# A minibinder for the CAI-1 autoinducer sensor kinase/phosphatase CqsS

Target sequence, from CqsS: MENRKKKILVFDDEKTILDVFTIIFAENGYEVEISETSHDILERVESFQPDLILMDNWIPNIGGIQALKLLRKKEEYKNIPVIYISANSDISALAKKAEADDFIAKPFDLVALENLVGKFLCKN

Starting binder sequence: QKEKEKERRERLKILRKALRYFREFQRQAKKAGNKDAIKKFQKKFERLFFMLVKANRKGKSTEFLRKILSKFKKLLKEFKEFVKKQ

Predicted structure:
């Protein structure tokens, strides 16, 4: 099989949501790694080499905005697409502040999430 | 150890079958025209899926998981009947 699995790194501390993502994305043929913490983003990105990051705004430790600022400062990682996730009504502003490539609000439509992920991973 | 592995495989099978029911709903919903009613059914399917995943994480019995799975089948049947009456 010539196709390499696309890699999704998910930062969220809600365990049921993480299980849902793992099941759905694995069934769609993606490789998935999760993190319940935000301070270790550079270490995880280096080791996993994701093609896409899902970042929850309320991820523990430094939070989603600060985690993405660390990521964007690294030249080798700054172009990794990021989808920002938040229940906050100002999610568009939060995503812009975090320099995310797109966003999705909680509670989210699983179909909409899958389509958005596919937009970033299937365009090449 | 063999019994725990068999139970783990059965749990995974239940989760995957639930997802297949959800996928079938999604496929048929694309053909239907009533977007508001479809959103209502979609939220119900998503709630059932989150319930199933949470129950599995909490270590509920496979019998309990199968009860939730049966609700997926019933909900898909309800949706199909709703579409027919449109």

All structures and effects on binding described here are computed predictions, not measurements.

## Contacts along binder helices 1 and 2

The first mutant changes the binder's glutamine 42 to leucine and lysine 54 to leucine, and probably binds far less tightly than the parent sequence, meaning the best design so far. In helix 2, Gln42 hydrogen-bonds to the target's Asp109, while Lys54 grazes its Thr16. Leucine cannot make that bond, but the mutant has no reliable modelled pose, and the two effects cannot be separated.

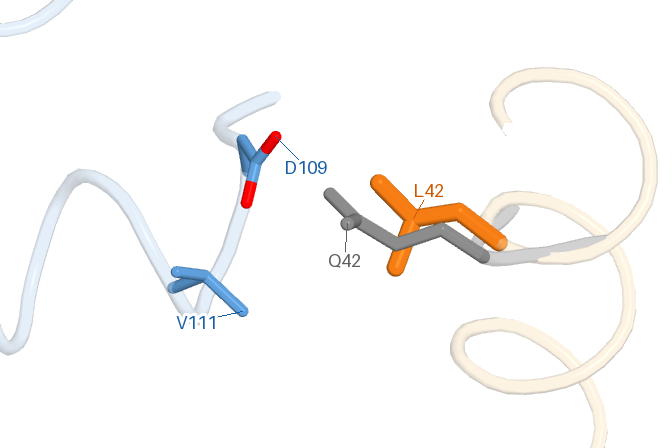
Glutamine 42 to leucine, overlaid on the parent pose near Asp109 and Val111, with the old side chain gray, the new one orange and target residues blue. Each close-up shows one of several predicted models, with close polar atoms joined by dashes; the discussion ignores those that don't recur across predictions.

Changing arginine 16 to methionine and phenylalanine 22 to histidine, both in binder helix 1, may greatly weaken binding. Arg16 only brushes the target's Glu27, whereas Phe22 rests on its Leu110. The mutant cannot be placed with confidence. A polar histidine plausibly suits leucine poorly, although the lost positive charge may also matter.

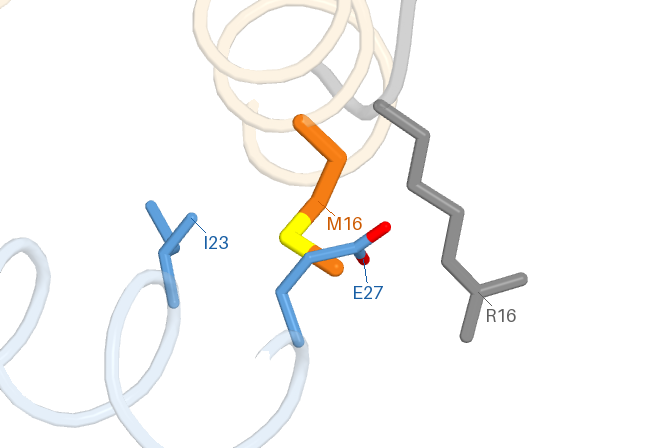
Arginine 16 to methionine, with the target's Ile23 and Glu27.

Predicted binding deteriorates sharply after the replacement of arginine 16 with aspartate and glutamine 26 with valine. Again no dependable pose emerges. Aspartate would bring a negative charge near the target's Glu27, and valine may be too short to reach its Val111 as Gln26 does.

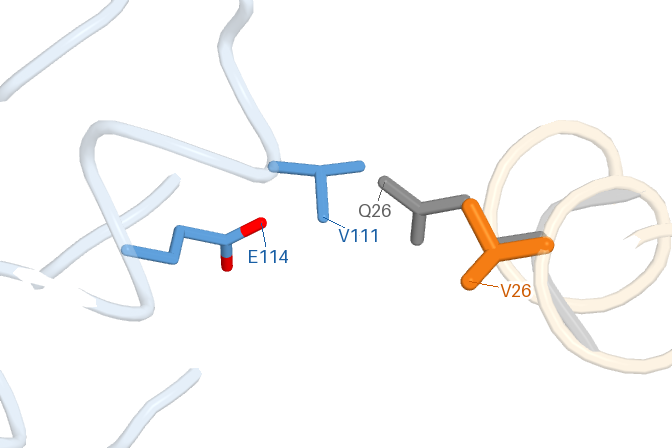
Glutamine 26 to valine, overlaid on the parent pose near the target's Val111 and Glu114.

## Around the target's Val20 and Ile23

Leucine 15 to isoleucine, in binder helix 1, gives a computed gain in affinity. Leu15 scarcely reaches the target's Ile23, but Ile15 packs against it, suggesting that branching nearer the backbone fits this hydrophobic surface better. The binder's Val53 also gains contact with Ile23, and its Arg23 forms a salt bridge with the target's Glu27. Ile15 is carried forward.

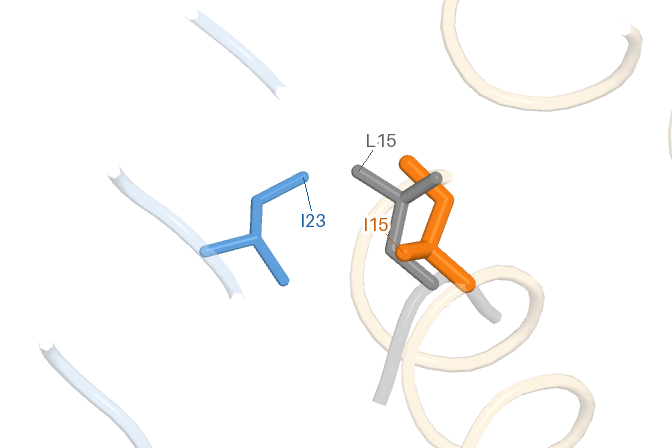
Leucine 15 to isoleucine, with the target's Ile23.

The mutant combining glutamine 26 to valine with valine 53 to arginine is predicted to bind much less strongly than the parent sequence. Val53, in helix 2, lies against the target's Asp19, Val20 and Ile23, where a long, charged side chain may not fit. No trustworthy pose is available to show this, and Val26 could share responsibility.

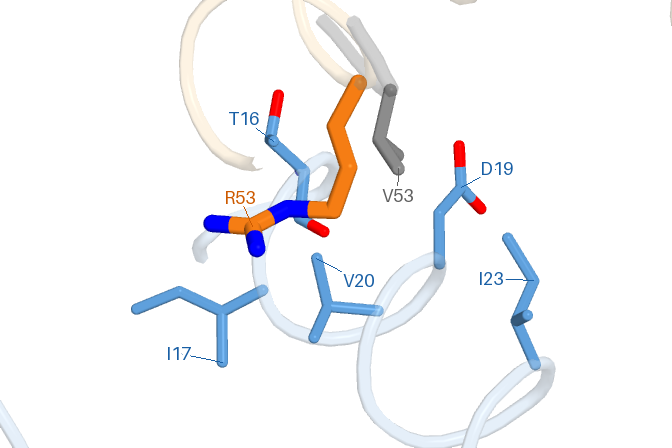
Valine 53 to arginine, overlaid on the parent pose near the target's Thr16, Ile17, Asp19, Val20 and Ile23.

Changing arginine 23 to tyrosine and valine 53 to tyrosine probably leaves the binder holding the target far less tightly. The first replacement removes the charge that pairs with the target's Glu27 and Glu114, and the second puts a bulky ring where valine sits against the target helix. Either could explain why no convincing complex is modelled.

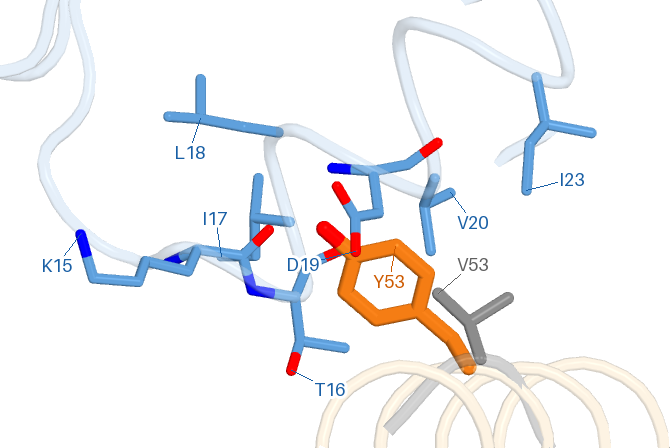
Valine 53 to tyrosine, overlaid on the parent pose near the target's Lys15 to Val20 stretch and Ile23.

## The target's Pro107 to Val111 segment

Arginine 8 to alanine together with glutamate 46 to tyrosine may leave binding about as strong as before. Binder position 8 has no stable target contact in either form. Glu46, in helix 2, touches the target's Asp109 and Leu110 and hydrogen-bonds to the Leu110 backbone, at the cost of bringing two negative charges together. Tyr46 lies instead on the target's loop residues Pro107 and Phe108. Contacts elsewhere shift both ways, including loss of the salt bridge from the binder's Arg23 to Glu27, so gains and losses may cancel. Neither replacement is kept.

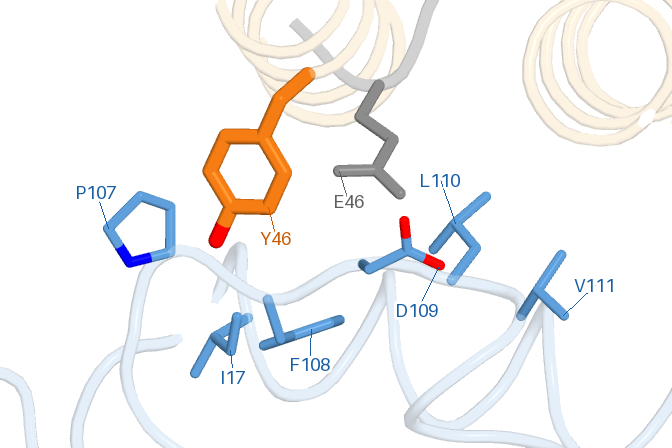
Glutamate 46 to tyrosine, with the target's Ile17 and Pro107 to Val111.

Modelled binding falls steeply after phenylalanine 22 to glutamine. The ring packs against the target's Leu110, which glutamine hardly touches, and the salt bridge to the target's Glu27 passes from the binder's Arg23 to its Arg16. This single replacement suggests, in line with the histidine mutant, that position 22 needs a large hydrophobic side chain.

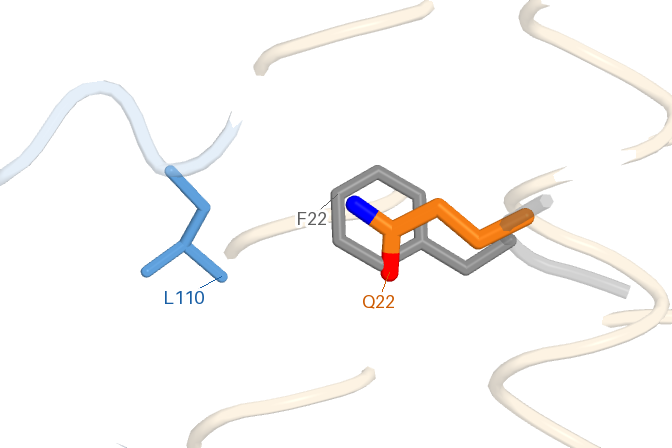
Phenylalanine 22 to glutamine, with the target's Leu110.

Glutamine 42 to asparagine brings a predicted gain in affinity and enters the parent sequence. The shorter amide keeps the hydrogen bond to the target's Asp109, while the binder's Phe22 and Phe50 lose their packing on the target's Leu110 and Phe108, respectively. These contacts do not explain the gain.

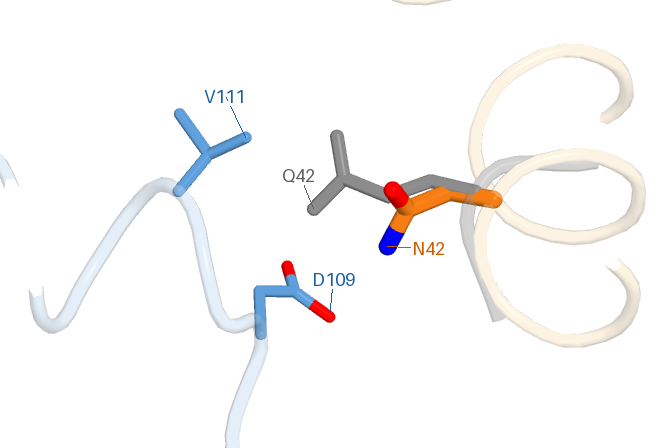
Glutamine 42 to asparagine, with the target's Asp109 and Val111.

With phenylalanine 22 to tryptophan and glutamate 46 to tyrosine, the binder is expected to bind more strongly than the parent sequence. Phe22 now only skims the target's Leu110, whereas the larger Trp22 covers both Leu110 and Phe108. Tyr46 again settles on Pro107 and Phe108, removing the like charge beside Asp109. The binder's Arg16 takes over the Glu27 salt bridge and its Leu19 reaches Leu110, although Phe49 and Phe50 each lose a contact. The two rings plausibly cover this nonpolar patch better, and both are carried forward.

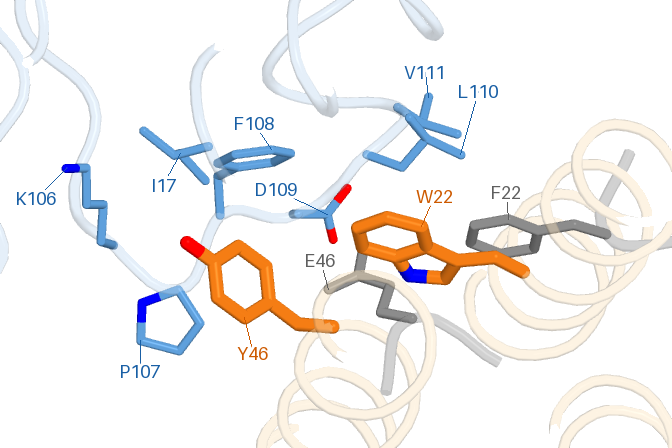
Phenylalanine 22 to tryptophan and glutamate 46 to tyrosine, with the target's Ile17 and Lys106 to Val111.

## Binder helix 2 and its surroundings

Phenylalanine 50 to serine probably loosens binding. Phe50 spans the target's Glu14, Thr16 and Ile17, while serine makes only glancing contact with Thr16 and Val20. The binder's Val53 and Lys54 also lose their packing on Thr16. A new hydrogen bond from its Arg57 to Thr16 apparently cannot make up for the missing ring.

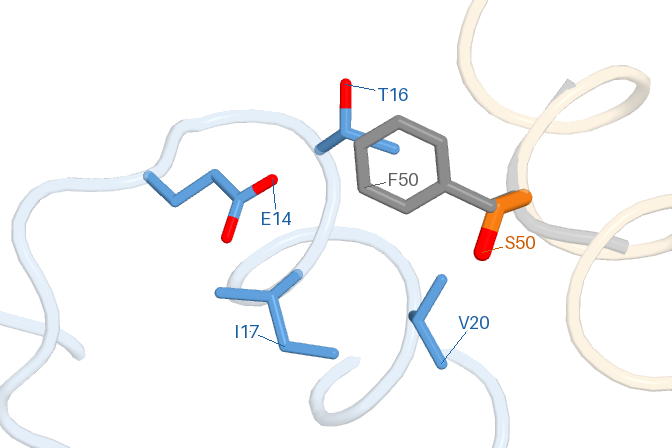
Phenylalanine 50 to serine, with the target's Glu14, Thr16, Ile17 and Val20.

Returning tyrosine 46 to glutamate may weaken binding relative to the parent sequence. Glutamate still touches the target's Pro107 but not its Phe108, and the binder's Phe50 trades contact with Glu14 for Val20 and Phe108. Tyrosine thus appears to contribute alongside Trp22 and Asn42, although it brought no clear benefit in the earlier mutant that lacked them.

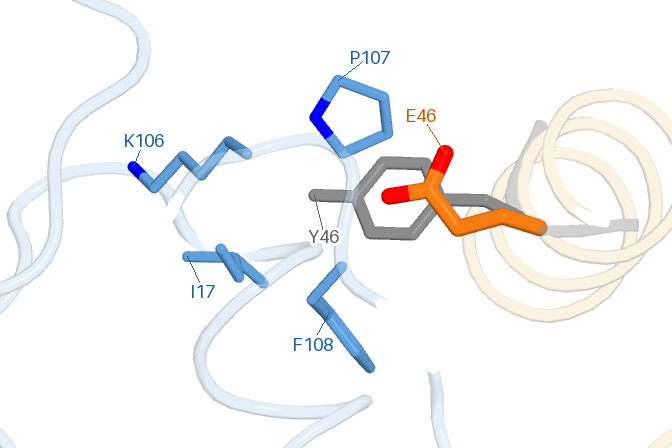
Tyrosine 46 to glutamate, with the target's Ile17, Lys106, Pro107 and Phe108.

Predicted binding remains comparable after lysine 54 to glutamate and valine 83 to alanine. Binder position 54 lies against the target's Thr16 with either charge, and position 83, in helix 3, makes no lasting target contact. The binder's Arg57 exchanges its salt bridge with Asp19 for a hydrogen bond to Thr16. The parent sequence is retained.

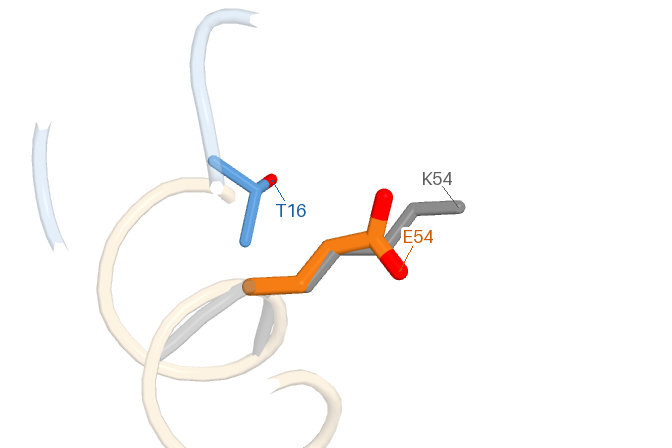
Lysine 54 to glutamate, with the target's Thr16.

Isoleucine 15 to valine with valine 53 to serine yields a computed loss of affinity. Val15 still packs on the target's Ile23, but Ser53 keeps only Asp19 and Val20, giving up Thr16 and Ile23. New contacts from the binder's Phe49 and Arg57 do not appear to compensate. The small, polar serine is the likelier cause, though neither replacement is examined alone.

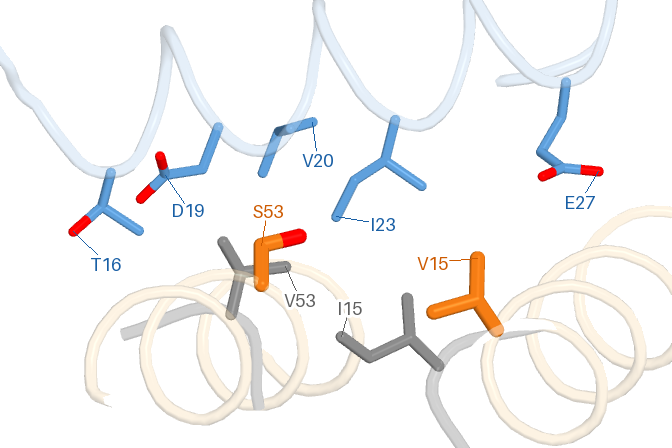
Isoleucine 15 to valine and valine 53 to serine, with the target's Thr16, Asp19, Val20, Ile23 and Glu27.

## Along binder helix 1

The phenylalanine 25 to alanine mutant is predicted to bind about as strongly as the parent sequence and is not adopted. Neither side chain makes a persistent target contact, which may be why this ring, unlike that at position 22, can be spared.

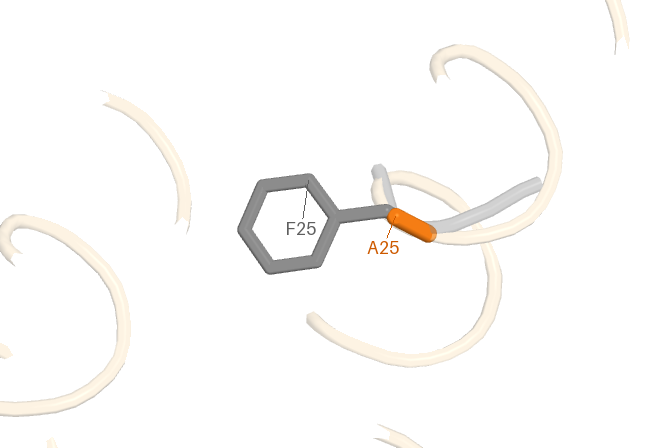
Phenylalanine 25 to alanine, with no target residue close enough to draw.

Glutamate 7 to glutamine probably leaves binding about as tight as before. Neither residue engages the target consistently, so removing the charge seems to matter little, and the parent sequence stands.

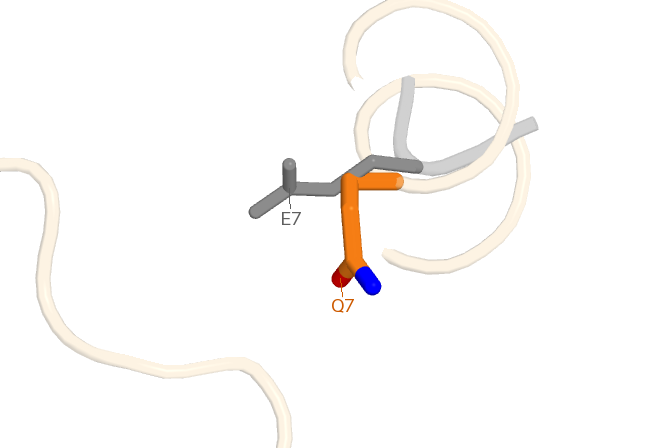
Glutamate 7 to glutamine, with no target residue near enough to show.

## The interface as a whole

The best design carries Ile15, Trp22, Asn42 and Tyr46. It has a confidently modelled interface and is predicted to bind far better than the starting binder.

Final binder sequence: QKEKEKERRERLKIIRKALRYWREFQRQAKKAGNKDAIKKFNKKFYRLFFMLVKANRKGKSTEFLRKILSKFKKLLKEFKEFVKKQ

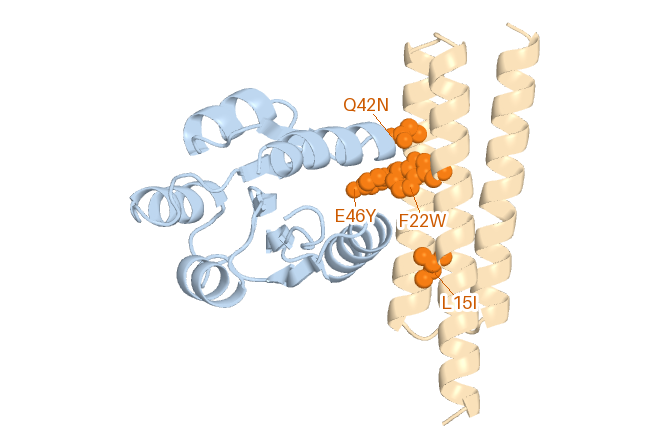
The final complex, with the target pale blue, the binder pale orange and side chains that differ from the start as orange spheres.

The predictions favor hydrophobic coverage of two target surfaces. On the first, formed by Pro107, Phe108 and Leu110, they favor large aromatic side chains at binder positions 22 and 46. Beside these, the short amide of Asn42 hydrogen-bonds to the target, to the Phe108 backbone in the final model. On the second, the target helix bearing Thr16, Ile17, Val20 and Ile23, they favor isoleucine at binder position 15, a ring at 50 and, less certainly, a compact valine at 53.

The binder's Arg16, Arg23 and Arg57 pair with the target's Glu27, Glu114 and Asp19, respectively, and its Gln26 rests on Leu110 and Val111, although no mutant isolates these residues. Binder positions 7 and 25, and apparently 8, 54 and 83, tolerate the replacements tried. The predictions argue against glutamine at 22, serine at 50 and glutamate at 46 beside Trp22. More tentatively, from paired replacements, they disfavor histidine at 22, leucine at 42, valine at 26, bulky or polar side chains at 53, and removal of the arginines at 16 and 23.